The starting design was an 87-residue helical minibinder set against a phage transcriptional regulator of the ArpU family.

Target sequence: MYDLGLIPDYYETARKAKQFLNHNFQHYLNLCGMHRNQLSSPQLSPAPGSTYQNGVEKSVIAEAQDDIDIAEPARRAVSAIYRAMENCTDTMLKPYRRILLGTFIEGKTIPQLSLEIHLSEKSISTKKNDALCEFADRLEFWKRVYKCPEISNLIVRKN

Starting binder sequence: SSAAEREVRRILRDVRAFGARKKMDGEDLVQFFSKRGINSLEALVSLLSQVSKAAQREFVDALRAAPSPDDEVTEFIDDLSGALARL

Backbone model:
């Protein structure tokens, strides 16, 4: 009998999530013509791939829009990743959302975050690993919501 | 003294009253400060920066006097103390 994977490898999961946010996330941003700092604003809610494609007799417009939206899968992936970070815990003791957005959207270093949120650099470093593990969990939910099959599972199980 | 001094004194009394009844775990601490409009360490440091060093120290001491089973709370109090020292 297998466990349900309830005991993930903490450090390997955090490391894999960090590499994903540095590399795969950047790749998706490039493919849909975005920069990380543009995500500090509310996401626009584009209509392509929504219910507006259903039953519209103006299929010529929808097909031309579909050709223009070759970046749509990447845009969905970016949305899922951003929502997963946004969905992380953000309390006085667990400022995970703030650490993730500060690090991976705003490009802030641990010393910079330490000055801004008044946690020691050691506290930031530890909480960043906690935040990355929570991000990996939450991404499993949000990638299904946004229909992003290309996003692999970041949760590393202990051998 | 200032409105900040009065607000800090009010919170200090509440911290002591809470600590006398039970140990303050992480959820208790978050809810305690959230009910008082303080939702981040930055906000708490900003408030405490407006009062004397003696009042800041008294506040930290009151938090430490209510020991917690959570290492997170101990680490938070240490970080608060460090942030106030850097002002």
């Amino acid at each position: 009998m297998y466990d349900l994977g309830l005991i993930p490898d903490y450090y390997e999961t955090a490391r894999k999530a960090k590499q994903f946010l540095n590399h795969n996330f950047q790749h998706y941003l490039n493919l849909c013509g975005m920069h990380r700092n543009q995500l500090s604003s509310p996401q626009l809610s584009p209509a392509p791939g929504s219910t507006y494609q259903n039953g519209v007799e103006k299929s010529v417009i929808a097909e031309a829009q579909d050709d223009i939206d070759i970046a749509e899968p990447a845009r969905r992936a970016v949305s899922a990743i951003y929502r997963a970070m946004e969905n992380c815990t953000d309390t006085m003791l667990k400022p995970y959302r703030r650490i993730l957005l500060g690090t991976f959207i705003e490009g802030k270093t641990i010393p910079q975050l330490s000055l801004e949120i008044h946690l020691s650099e050691k506290s930031i470093s530890t909480k960043k690993n906690d935040a990355l593990c929570e991000f990996a969990d939450r991404l499993e939910f949000w990638k299904r919501v946004y229909k992003c099959p290309e996003i692999s599972n970041l949760i590393v199980r202990k051998n | 003294s200032s409105a900040a001094e009065r607000e800090v004194r009010r919170i200090l009394r509440d911290v002591r009253a809470f600590g006398a009844r039970k140990k303050m775990d992480g959820e208790d601490l978050v809810q305690f400060f959230s009910k008082r409009g303080i939702n981040s360490l930055e906000a708490l440091v900003s408030l405490l920066s407006q009062v004397s060093k003696a009042a800041q120290r008294e506040f930290v001491d009151a938090l430490r006097a209510a020991p917690s089973p959570d290492d997170e709370v101990t680490e938070f109090i240490d970080d608060l103390s460090g942030a106030l020292a850097r002002l």

The binder sat across two patches of the target. One was the loop of Thr91, Met92 and Leu93, covered by binder Leu29, Val30 and Phe33 from helix 2, Leu44 from helix 3, and Glu72 and Phe76 from helix 5. The other centred on target His118, surrounded by binder Leu41, Glu42, Val45 and Ala83. Nearby, binder Asp79 lay against target Leu119 and hydrogen-bonded to Ser120 and Ser123, the latter also bonding to binder Glu75.

All structures and changes in binding described here were computed, not measured. Each step mutated the template, meaning the best design up to that point.

## Step 1: p.Ser46Asp

Predicted affinity was essentially unchanged by p.Ser46Asp. Neither serine nor aspartate at this helix 3 position kept a contact with the target, so the added charge apparently had nothing to act on. The template kept serine.

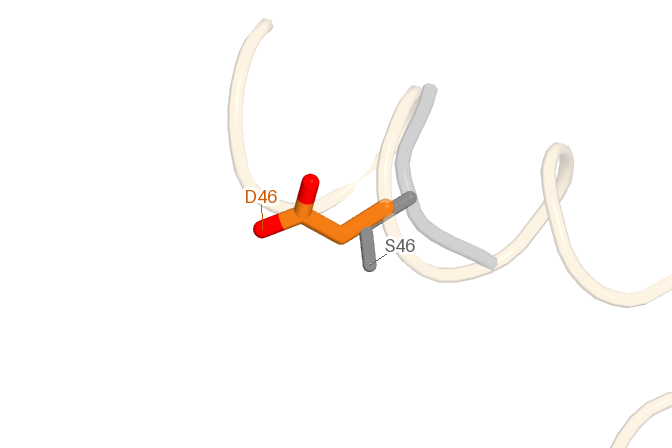
Binder p.Ser46Asp, with the old side chain gray and the new one orange; target residues, blue in close-ups, are too distant to appear here. Only one of the repeated predictions is pictured each time, with dashes for its possible hydrogen bonds; only those that persist from model to model count as bonds in the text.

## Step 2: p.Leu44Phe

With p.Leu44Phe in helix 3, predicted affinity stayed level, and the mutation was not kept. The ring rested on target Met92 as leucine had, and a backbone hydrogen bond appeared between binder Asn39 and that methionine. Either hydrophobic side chain seemed adequate here.

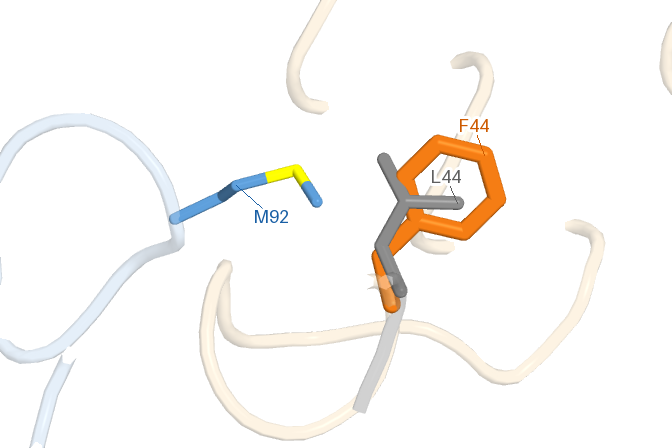
Binder p.Leu44Phe beside target Met92.

## Step 3: p.Val45Asn

The mutation p.Val45Asn sharply decreased predicted affinity and was discarded. The helix 3 valine had pressed against target His118, whereas the variant could not be placed reliably on the target. A polar amide was probably a poor substitute for a compact nonpolar surface against the histidine.

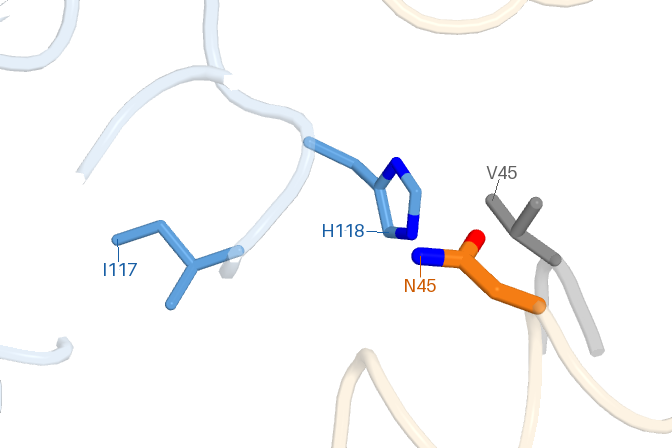
Binder p.Val45Asn, overlaid on the template's pose, with target Ile117 and His118.

## Step 4: p.Pro67Ala

Predicted affinity increased with p.Pro67Ala, and this variant became the template. The loop position had no lasting target contact before or after, but binder Glu75 now nestled against target Ser123, and binder Asp79 against target Ser120. Removing proline's backbone restraint may have let helix 5 settle more closely.

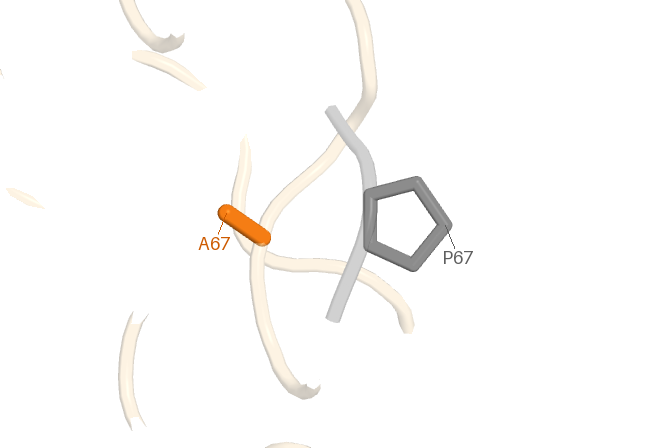
Binder p.Pro67Ala, with no target residue near enough to draw.

## Step 5: p.Leu41Gln

In helix 3, p.Leu41Gln increased predicted affinity and was carried forward. Glutamine preserved leucine's contacts with target His118 and Leu119, reached Ile117, and formed a hydrogen bond to the His118 backbone. The gain plausibly came from a side chain long enough to pack while its amide satisfied an exposed backbone group in the target loop.

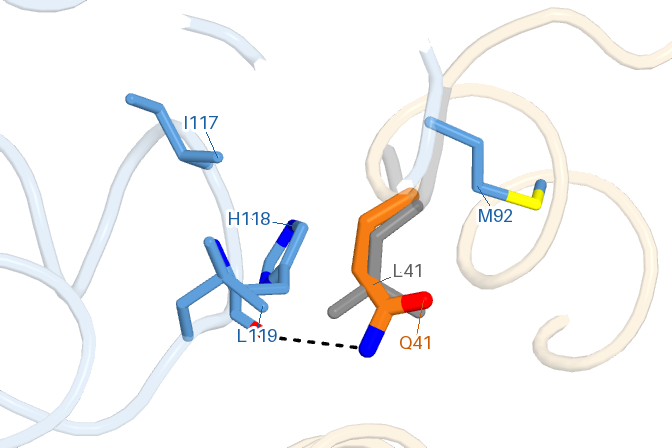
Binder p.Leu41Gln among target Met92, Ile117, His118 and Leu119.

## Step 6: p.Asp61Arg

The charge reversal p.Asp61Arg made no appreciable difference to predicted affinity and was left out. Neither side chain at this helix 4 position engaged the target, which likely explained the indifference.

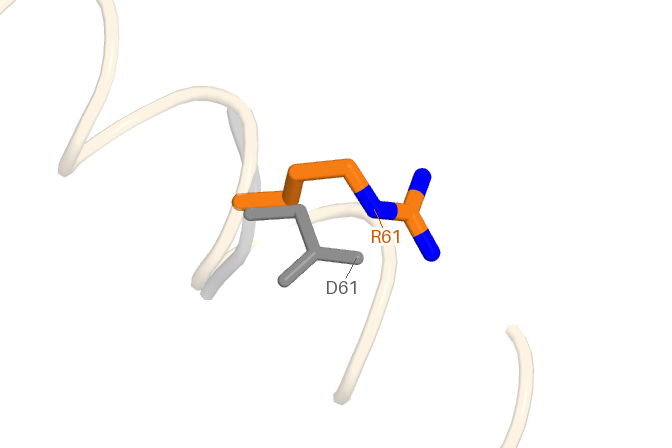
Binder p.Asp61Arg, with no target residue in range.

## Step 7: p.Gly26Ile

A large decrease in predicted affinity followed p.Gly26Ile, so glycine stayed in helix 2. It had only grazed target Leu93. Isoleucine made fuller contact there, but binder Glu72 lost its hold on that leucine and binder Leu29 parted from target Met92. The extra bulk seemed to wedge the neighbouring surfaces apart.

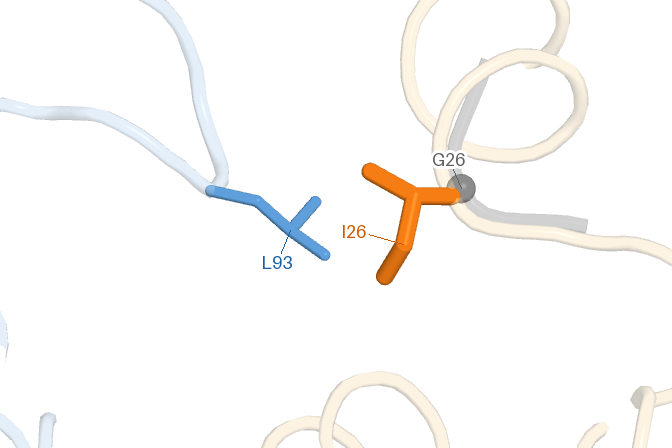
Binder p.Gly26Ile beside target Leu93.

## Step 8: p.Glu72Met

Predicted affinity held steady with p.Glu72Met in helix 5, and the template was unchanged. Methionine retained the contact with target Leu93 and extended to Lys94, while binder Glu75 gained a salt bridge to target Lys127. The contacts did not explain why these additions brought no benefit.

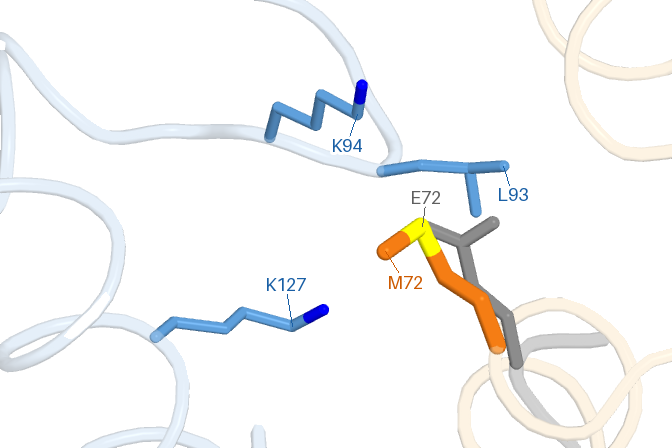
Binder p.Glu72Met with target Leu93, Lys94 and Lys127.

## Step 9: p.Asp79Leu

Also in helix 5, p.Asp79Leu greatly decreased predicted affinity and was rejected. Aspartate had touched target Leu119 and Ser120, with hydrogen bonds to the Ser120 backbone and the hydroxyls of Ser120 and Ser123. The variant had no dependable binding geometry, presumably because leucine, though similar in shape, could not accept those bonds.

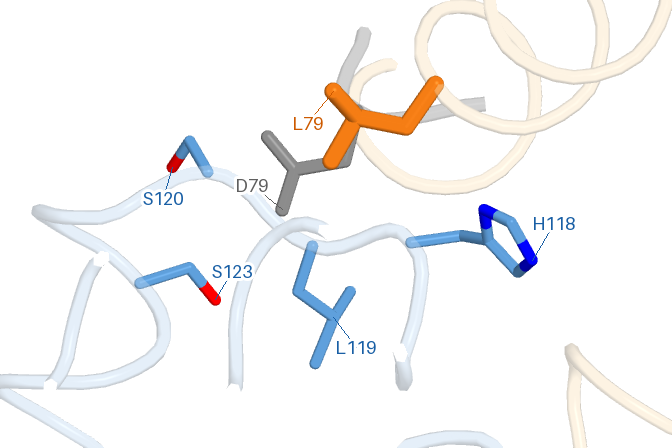
Binder p.Asp79Leu with target His118, Leu119, Ser120 and Ser123.

## Step 10: p.Phe76Asn

The mutation p.Phe76Asn increased predicted affinity and joined the template. Phenylalanine on helix 5 had covered target Met92 and Leu93. Asparagine met only Leu93, and binder Glu75 no longer leaned on target Ser123. These losses did not account for the improvement; relief of crowding by the bulky ring was one possibility.

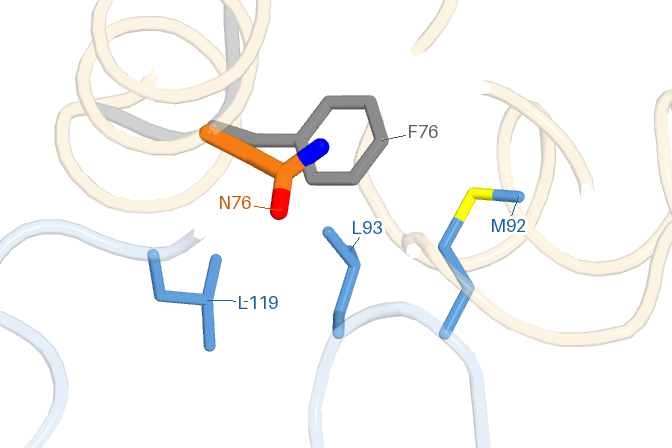
Binder p.Phe76Asn with target Met92, Leu93 and Leu119.

## Step 11: p.Pro69Gly

Little happened to predicted affinity with p.Pro69Gly, which was not adopted. Neither residue held a contact with the target. Unlike step 4, this proline replacement gave no advantage, suggesting that simply loosening the loop was not enough.

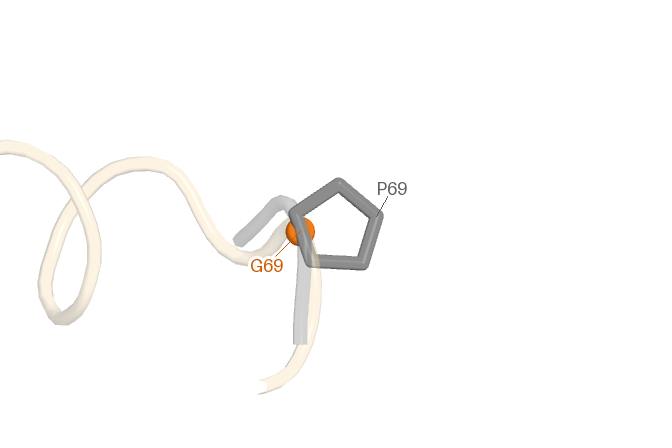
Binder p.Pro69Gly, with no target residue close enough to show.

## Step 12: p.Ser46Asp

On the updated template, p.Ser46Asp again left predicted affinity about where it was. The position still had no stable partner on the target with either side chain, and serine remained.

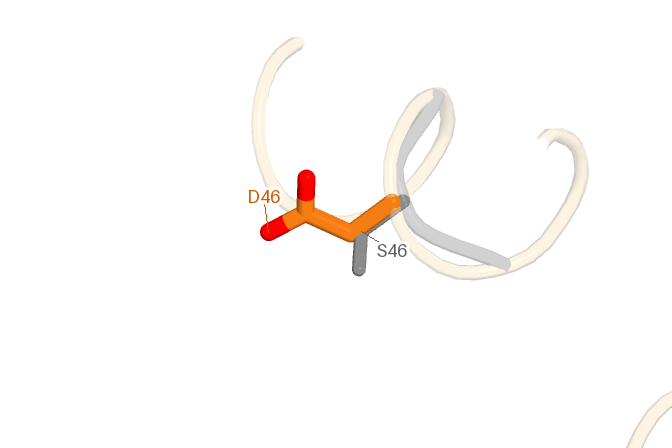
Binder p.Ser46Asp, with no target residue within drawing distance.

## Step 13: p.Asp79Ala

Predicted affinity decreased steeply with p.Asp79Ala, and aspartate was retained. Alanine still touched target Leu119, but the hydrogen bonds to Ser120 and Ser123 vanished, and binder Gln41 slipped off target Leu119. Together with step 9, this pointed to a need for the carboxylate's polar bonds, which neither a large nor a small nonpolar group replaced.

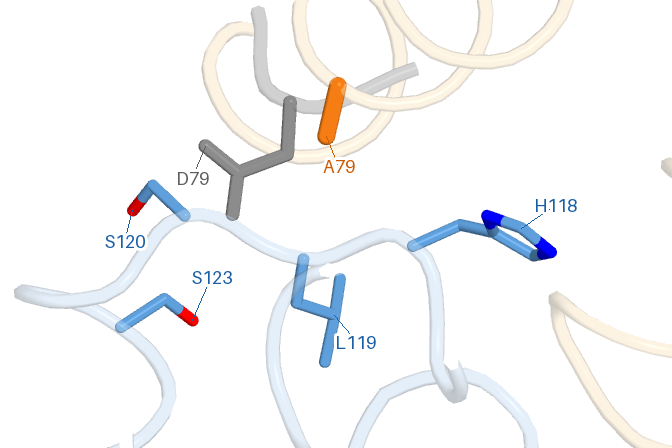
Binder p.Asp79Ala with target His118, Leu119, Ser120 and Ser123.

## Step 14: p.Ala83Asp

Introducing p.Ala83Asp caused a major decrease in predicted affinity, so it was dropped. The alanine methyl on helix 5 had sat against target His118, and no convincing arrangement emerged for the variant. The site probably lacked room for a larger, charged group that would also have to shed water.

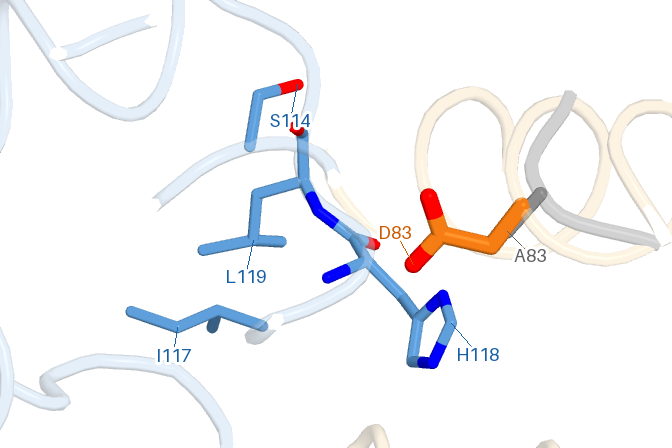
Binder p.Ala83Asp, overlaid on the template's pose, with target Ser114, Ile117, His118 and Leu119.

## Step 15: p.Val30Arg

In helix 2, p.Val30Arg decreased predicted affinity and was set aside. Valine had spanned target Thr91 and Leu93, but arginine kept only Thr91, and binder Leu29 lost target Met92. The long, charged side chain appeared to fit this largely nonpolar stretch less well.

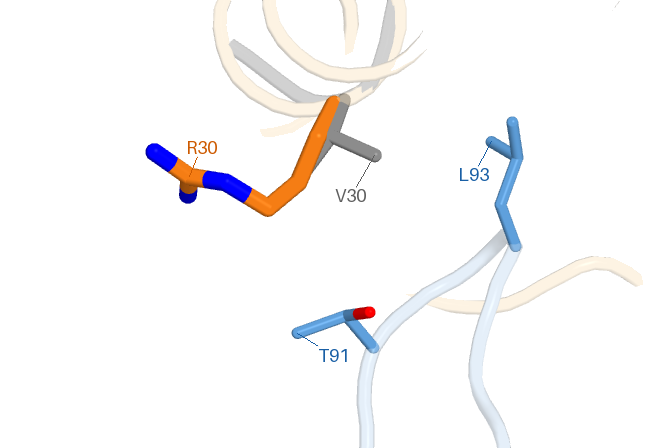
Binder p.Val30Arg with target Thr91 and Leu93.

## Step 16: p.Val45Gln

With p.Val45Gln, predicted affinity decreased heavily, and valine stayed. Where valine had supported target His118, the glutamine variant yielded no trustworthy placement. Both a shorter and a longer amide had now fared badly, suggesting a need for valine's nonpolar character or branched shape.

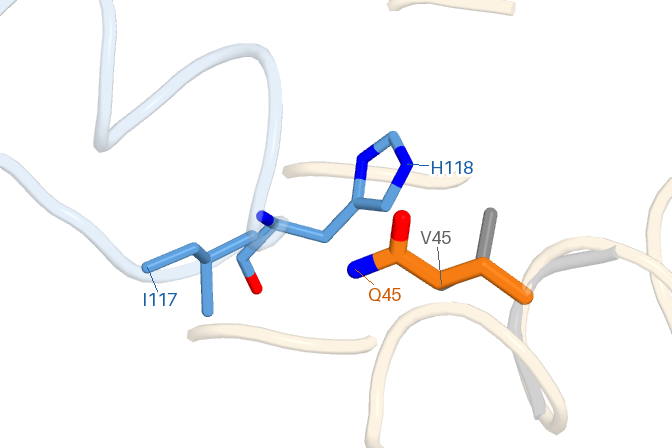
Binder p.Val45Gln, overlaid on the template's pose, with target Ile117 and His118.

## Step 17: p.Asn39Leu

The loop mutation p.Asn39Leu had a negligible effect on predicted affinity and was not retained. Both residues merely brushed target Thr91 and Met92, probably too lightly for added hydrophobicity to matter.

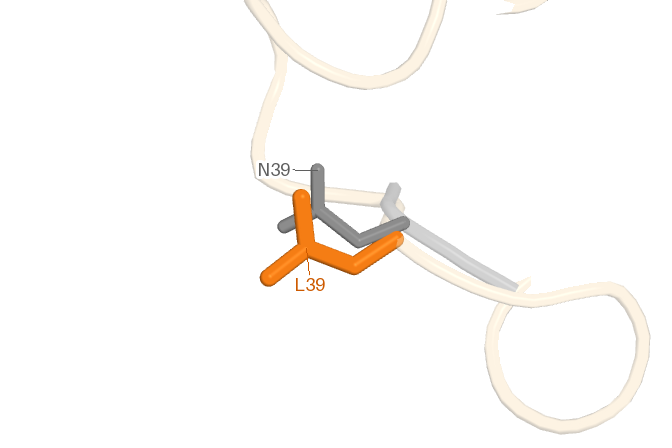
Binder p.Asn39Leu, with no target residue close enough to be drawn.

## The resulting design

The best design carried p.Leu41Gln/p.Pro67Ala/p.Phe76Asn. Its predicted affinity was far higher than at the start, and its interface was modelled with confidence.

Final binder sequence: SSAAEREVRRILRDVRAFGARKKMDGEDLVQFFSKRGINSQEALVSLLSQVSKAAQREFVDALRAAASPDDEVTENIDDLSGALARL

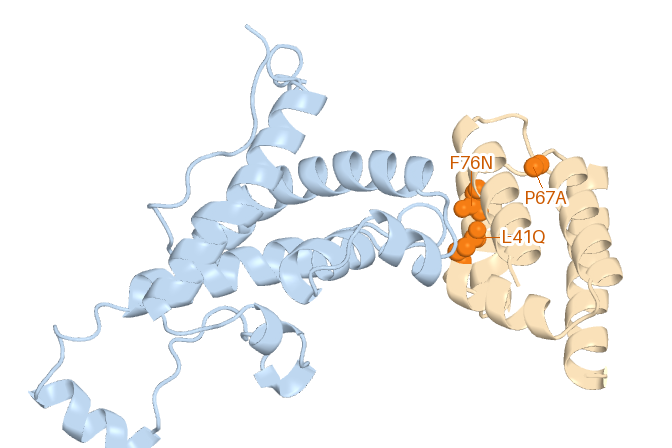
The final complex, with the target pale blue, the binder pale orange and the side chains of p.Leu41Gln/p.Pro67Ala/p.Phe76Asn as orange spheres.

## What the target wanted

Around target His118, the predictions favored small nonpolar side chains at binder positions 45 and 83, flanked by well-placed polar groups: binder Gln41 bonding to the target's His118 backbone, and binder Asp79 to target Ser120 and Ser123.

Over the target's Thr91 to Leu93 loop, the favored design kept a hydrophobic face of binder Leu29, Val30, Phe33 and Leu44, although positions 29 and 33 were never varied. Phenylalanine was tolerated at binder position 44 and methionine at 72, while asparagine was preferred to phenylalanine at 76. Away from the interface, only alanine at 67 helped.

The predictions argued against bulk at binder position 26, arginine at 30, amides at 45, nonpolar replacements at 79 and aspartate at 83.